# Design review: a nanobody against a Pseudomonas DUF1311 protein

Target, a DUF1311 domain-containing protein from Pseudomonas: MMALSGFTNERIPIVYRKASLILCLSCLPFLSQAADYDIKKYCAKVSESVGGSAQIELGCRDLEADAKAEIPAKNASPKILKYCDQVAKSVGGSYQILGGCIDQELEAQAQLDK

Starting nanobody (VHH), 121 residues: QVQLVESGGGLVQAGGSLRLSCAASGFTSSNLIFAWYRQAPGKEREWVAAIYTSRGKTRYADSVKGRFTISRDNAKNTVYLQMNSLKPEDTAVYYCNVIEFLLSGTASEYWGQGTQVTVSA

Co-folded model of the target and the binder:
Amino acid sequence: MMALSGFTNERIPIVYRKASLILCLSCLPFLSQAADYDIKKYCAKVSESVGGSAQIELGCRDLEADAKAEIPAKNASPKILKYCDQVAKSVGGSYQILGGCIDQELEAQAQLDK
Amino acid sequence: QVQLVESGGGLVQAGGSLRLSCAASGFTSSNLIFAWYRQAPGKEREWVAAIYTSRGKTRYADSVKGRFTISRDNAKNTVYLQMNSLKPEDTAVYYCNVIEFLLSGTASEYWGQGTQVTVSA
């Protein structure tokens, strides 16, 4: 309790900033680590699997960006997010795969809740 | 089973219009890229237009910009190519193409059988 009251403004500002990062790490990092994929690398790989077209690669990047933007609105539980992040990472990290996995898990959970 | 059914081809005079349709079914993913390609006699197949995502982001080959419009009906999973100001150079078999992005992290490519467009002088 006394150590926490010692968070005075200027005594150890670097330590406070590091401690804030540590506190956020203990409280929030699990959520932020669920989706940090390399869109350019994924789309280059997928495009090569179907002939290497520049139009397919551009379209893949657009689809990845849209899927990334839609993830928060799905309101997936931390458990679903953790599972689907593993699925997406197994293929090199893709927001389309992450989003599709979340949609399927939410649909399955709704059926189980009936 | 994935199916692509093109329709709307035919014979038209130069300066006229046609609307091609591609009805798509049997996909397991909603992550699709729809495209139109065309192949004139004695030439290689060439890309014409593509539509990405439900927001309708589109891209066109330079040769058709301003004359052709690609659009998608998400509820029917159908893609259209509105072709205006047609020229004899637009004469070709037009093919619907779909790229499906799979949960495996790969993609599958599908082609329709094609529909003939003939533009007479």

The site on the target is almost entirely helical. It includes hydrophobic residues (Val46, Val50, Ile56, Leu58, Cys60, Leu63), an acidic pair (Asp62, Asp66), and Tyr42, Val91, Gln96 and Ile97. Numbering is sequential along each chain and follows no antibody scheme.

All structures and binding outcomes here are predicted by a model, not measured. Each mutant is built on the current lead and compared with it. The first lead is the starting nanobody, which the model cannot place reliably on the target.

## The CDR loops and the central helix

The first mutant is N31I+T53D+R59S, spanning CDR1 and CDR2, where the original residues have no assignable contacts. Following these changes, the complex is predicted to be less stable. Its placement is still uncertain, so contacts cannot explain the decline, and the changes are dropped.

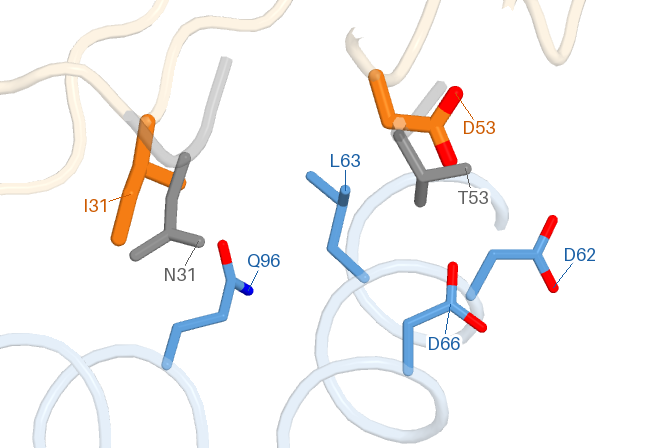
T53D and N31I near target Asp62, Leu63, Asp66 and Gln96, with old side chains gray, new ones orange and target residues blue. Here and below, any dashes link polar atoms that lie close in one sampled model; the description keeps to bonds found in a majority of the models.

L32Y puts an aromatic ring at a CDR1 position with no established partner. The model expects binding to hold about level. No dependable binding mode emerges, and the lead keeps Leu32.

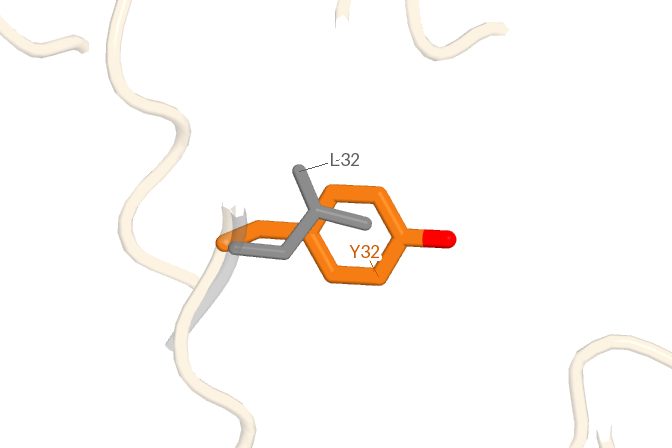
L32Y, with no target residue close enough to draw.

L32V replaces the same leucine with a smaller, branched side chain. The predicted outcome is essentially no change, again without a settled placement. Side-chain size here does not seem to be what limits the starting design, which remains the lead.

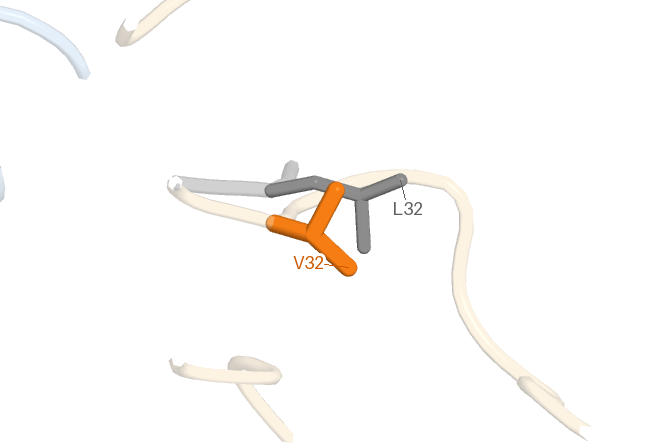
L32V, with no target residue within drawing range.

I99T swaps a CDR3 isoleucine, also without defined contacts, for a smaller, more polar residue. Its predicted effect is to strengthen binding. The nanobody now takes a definite position, with its Thr99 against target Ile56. Threonine may fit because it keeps a methyl group for packing while needing less room. I99T is carried forward.

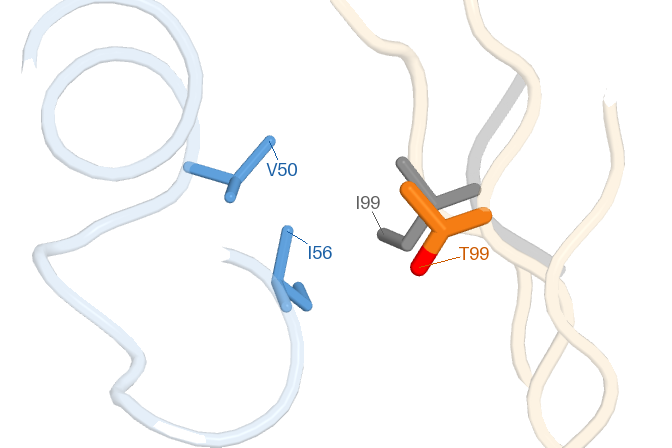
I99T beside target Val50 and Ile56.

T53S+K57R alters CDR2, where Thr53 only grazes target Leu63 and Lys57 only grazes target Asp62. With the pair in place, predicted binding rises sharply. Binder Ser53 remains marginal, but Arg57 lies against target Asp62 and forms a salt bridge with target Asp66, which binder Arg55 now also contacts. Arginine's broad, charged head plausibly suits this acidic patch, although the two changes are not tested separately. Both join the lead.

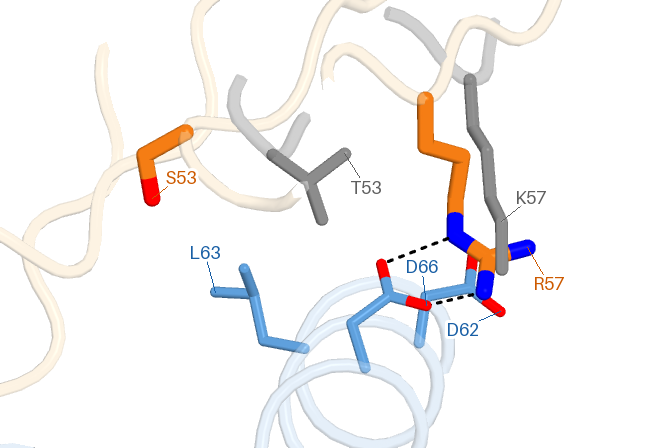
K57R and T53S with target Asp62, Leu63 and Asp66.

## CDR3 and the hydrophobic surface

E109N removes the charge from a CDR3 residue that brushes target Ile56. With it, the modelled binder holds the target less firmly. Asn109 has only faint contact with target Val50 and Ile56, while binder Ala107 gains a backbone hydrogen bond to target Ser49. These contacts do not account for the loss. The lead keeps Glu109.

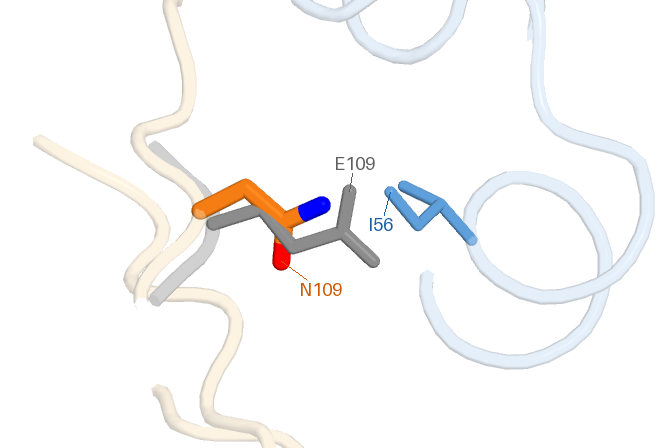
E109N next to target Ile56.

S54T+G105R enlarges two binder residues. Ser54 rests on target Asp66 and hydrogen-bonds to it, and Gly105 lightly meets target Tyr42, Val46 and Val91. Following these changes, the predicted complex is far less stable and loses its defined arrangement. There may be no room for arginine where the glycine sits, or threonine's extra methyl may disturb the hydrogen bond. Neither change is kept.

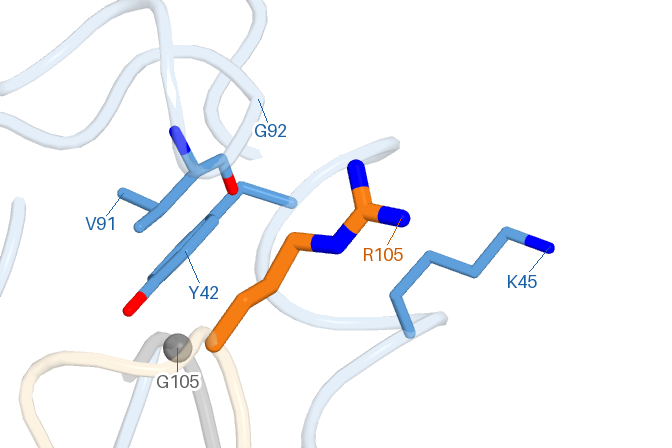
G105R among target Tyr42, Lys45, Val91 and Gly92.

Y52D+F101L replaces two binder aromatics. Tyr52 covers target Gly59, Asp62 and Leu63 and hydrogen-bonds to Asp62, while Phe101 sits against target Val46, Ile56, Cys60 and Leu63. The model expects binding to fall. Asp52 still meets target Leu63 but brings negative charge close to the acidic pair, and Leu101 reaches only target Val46 and Cys60. Repulsion and thinner packing probably outweigh the gains elsewhere, which include a hydrogen bond from binder Tyr37 to target Gln55. The lead is unchanged.

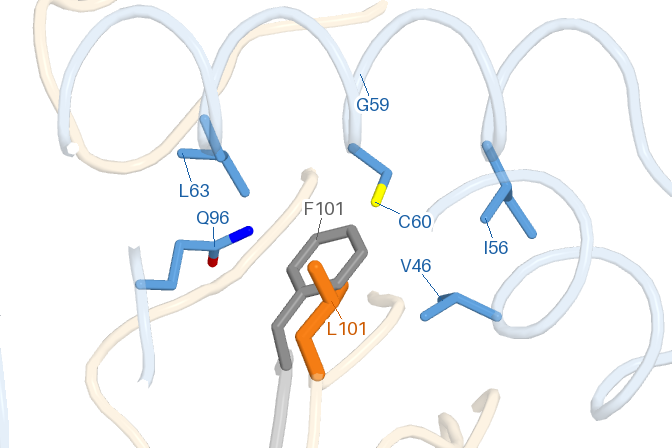
F101L with target Val46, Ile56, Cys60 and Leu63 among the residues drawn.

I33L+Y52F+T99P involves all three loops. Binder Ile33 contacts target Gly59 and Leu63, Tyr52 has its hydrogen bond to target Asp62, and Thr99 leans on target Ile56. The computed outcome is a steep decline, with no trustworthy placement. Phenylalanine lacks tyrosine's hydroxyl and proline could distort the base of CDR3, but the cause is not isolated. All three are dropped.

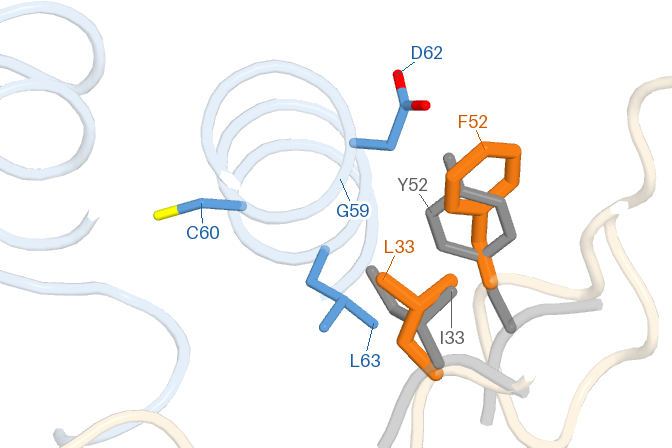
Y52F and I33L laid onto the earlier design's pose, near target Gly59, Cys60, Asp62 and Leu63.

Y52P+L103D removes the same tyrosine and puts an acid in place of a CDR3 leucine that touches target Ile97. The predicted effect is stronger binding. Pro52 contacts only target Leu63, Asp103 still meets target Ile97, and binder Ala107 gains a backbone hydrogen bond to target Ser49. Binder Arg55 and Arg57 lose contacts with the acidic pair, including the Arg57 salt bridge, so the contacts give no simple reason for the gain. The tyrosine is evidently dispensable in this setting, and the mutant becomes the current lead.

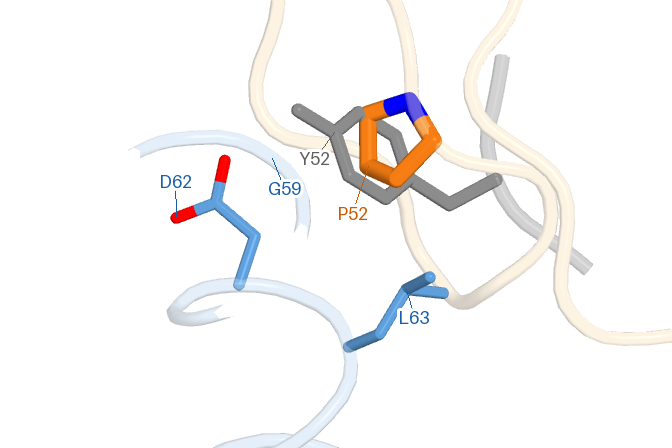
Y52P facing target Gly59, Asp62 and Leu63.

## The margins of the interface

L102K places a positive charge at a CDR3 position that skims target Tyr42 and Ile97. With it in place, predicted binding stays about level. Lys102 touches the same residues just as lightly, suggesting that this side chain contributes little. The lead retains Leu102.

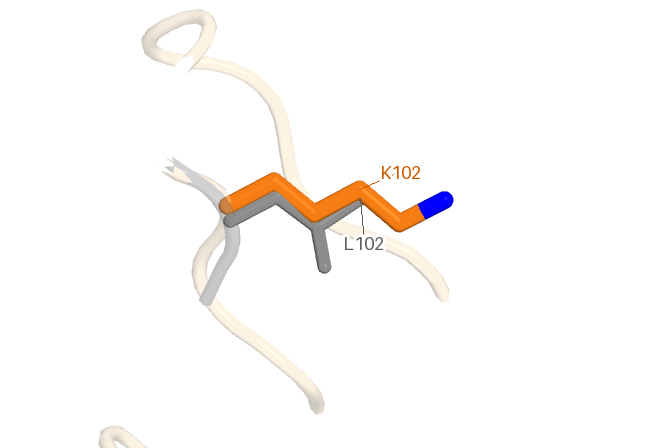
L102K, with no target residue near enough to show.

N97E adds an acid at the start of CDR3, where Asn97 just reaches target Gln55. The modelled binder holds the target about as firmly as before. Glu97 is equally peripheral, which may explain the tolerance, and binder Glu109 settles against target Ile56 without evident benefit. The change is not adopted.

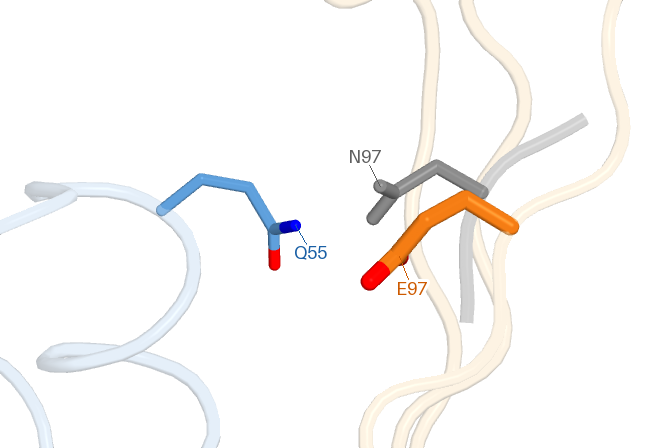
N97E near target Gln55.

## CDR2 and the acidic patch

P52T+R55N+G56S reworks CDR2. Pro52 sits on target Leu63, Arg55 makes a backbone hydrogen bond to target Asp66 and a salt bridge with target Glu70, and Gly56 grazes target Asp66. Following these changes, the complex is predicted to be more stable.

Thr52 keeps the contact with target Leu63, Asn55 both packs against and hydrogen-bonds to target Asp66, and Ser56 has no steady partner. Binder Arg57 returns to the acidic pair and regains its salt bridge, although binder Phe101 loses its packing with target Ile56. The loop as a whole probably fits the acidic patch better. All three changes are carried forward.

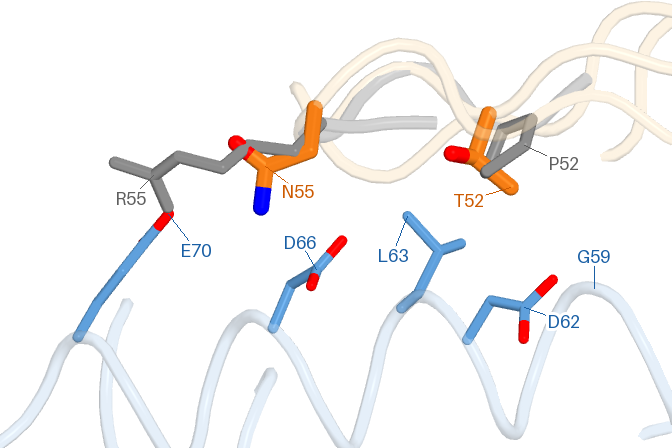
P52T and R55N with target Gly59, Asp62, Leu63, Asp66 and Glu70.

T52L+E109M makes two binder positions more hydrophobic: Thr52, on target Leu63, and Glu109, now on target Val50. The model expects binding to fall. Leu52 contacts target Asp62 as well as Leu63, and Met109 shifts to target Ile56. Binder Asn55, Arg57 and Arg59 each lose packing, despite gains that include a salt bridge from Arg57 to target Asp62. Leucine may unsettle its CDR2 neighbours, or losing Glu109 may be costly, as E109N suggests. The lead stands.

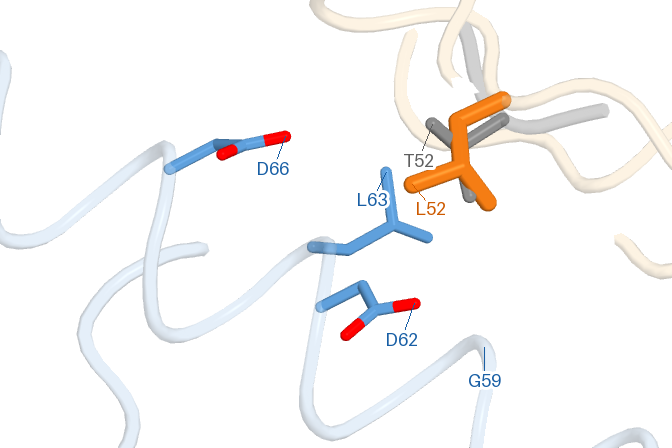
T52L beside target Gly59, Asp62, Leu63 and Asp66.

## The CDR3 tip and the surrounding loop contacts

S53V+G105F adds bulk at two lightly engaged binder positions. Ser53 brushes target Leu63, and Gly105 lies near target Tyr42, Lys45, Val46, Val91 and Ile97. The predicted outcome is a large decline, and the model can no longer place the binder with confidence. Both mutants that enlarge Gly105 fare very poorly, which suggests a tight space, though each carries a second change. The pair is discarded.

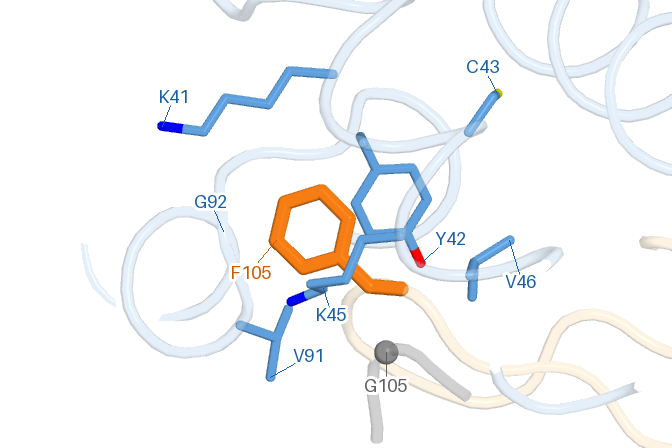
G105F laid onto the earlier design's pose, among target residues including Tyr42, Lys45, Val46 and Val91.

T106M+A107Y continues along CDR3. Thr106 skims target Val46 and Ser49, while Ala107 has its backbone hydrogen bond to target Ser49 and rests on target Val50. The pair is predicted to weaken binding greatly, leaving no reliable arrangement. Larger side chains may keep this stretch of backbone from approaching the helix. Neither is retained.

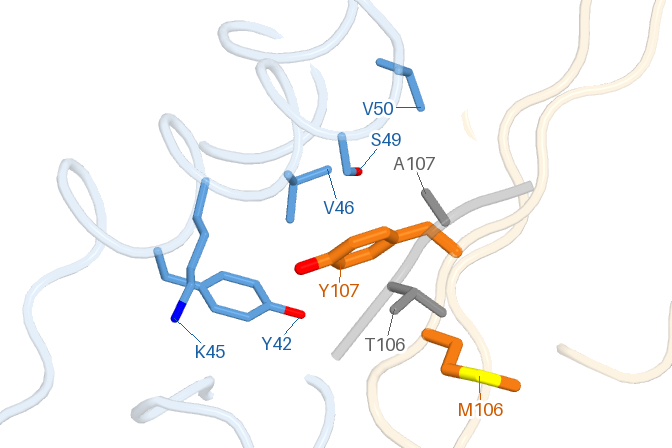
A107Y and T106M with target Tyr42, Lys45, Val46, Ser49 and Val50.

N31S+I33L+S104T changes binder Asn31, which contacts target Gln96, Ile33, now against target Ile56 and Gly59, and Ser104, which grazes target Val91. With these in place, predicted binding stays roughly level. Ser31 hydrogen-bonds to target Gln96, Leu33 keeps only target Gly59, and Thr104 remains marginal. Binder Phe101 and Thr106 gain packing while Ala107 and Glu109 lose theirs with target Val50, so the effects may cancel. The lead is unchanged.

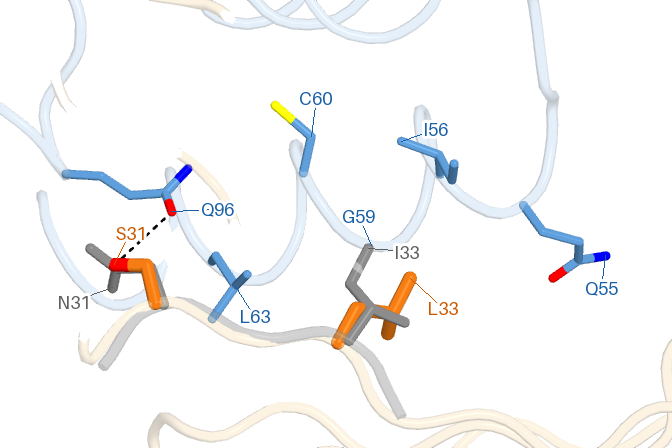
I33L and N31S with target residues including Ile56, Gly59, Leu63 and Gln96.

R59H+T99L replaces binder Arg59, which lies along target Leu58 and forms a salt bridge with target Asp62, and Thr99, which meets target Ile56. The modelled binder holds the target far less firmly, and its position becomes uncertain. Histidine is shorter than arginine and mostly neutral, so it probably cannot keep the bridge. Leucine may also crowd binder position 99, as the original isoleucine may have done. Both changes are dropped.

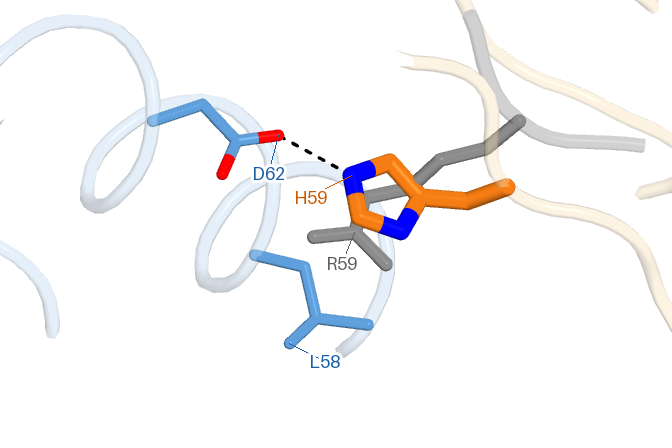
R59H beside target Leu58 and Asp62.

## The whole interface

The best design is the lead established by P52T+R55N+G56S. Relative to the start it carries Y52T+T53S+R55N+G56S+K57R+I99T+L103D, and it is predicted to bind far better, with a confidently modelled interface.

Final sequence: QVQLVESGGGLVQAGGSLRLSCAASGFTSSNLIFAWYRQAPGKEREWVAAITSSNSRTRYADSVKGRFTISRDNAKNTVYLQMNSLKPEDTAVYYCNVTEFLDSGTASEYWGQGTQVTVSA

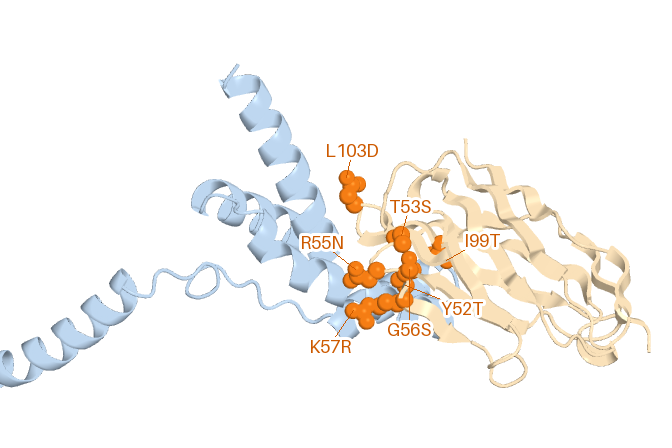
The whole final complex, with the target pale blue, the binder pale orange and side chains that differ from the start as orange spheres.

At the target's acidic patch, the predictions favor positive charge and hydrogen-bond donors from CDR2. Binder Arg57 pairs with target Asp66 and binder Arg59 with target Asp62, while binder Ser54 and Asn55 add hydrogen bonds to that same Asp66. The better designs have a compact residue, threonine or proline, at binder position 52 against target Leu63.

On the hydrophobic surface, they favor binder Phe101 across target Val46, Cys60 and Leu63, and a small Thr99 against target Ile56. That threonine is the only gain traced to a single change. Binder Ala107 lies close against target Ser49 and Val50, and binder Glu109, also on Val50, is worth keeping. Further support comes from binder Ile33 on target Ile56 and Gly59, binder Asn31 on target Gln96, and framework Trp47 on target Gln55.

The predictions argue against bulk at binder positions 105 to 107, an acid at 52, leucine or proline at 99, and giving up Arg59. Each of these warnings rests on mutants with several changes, so the individual costs remain inferred.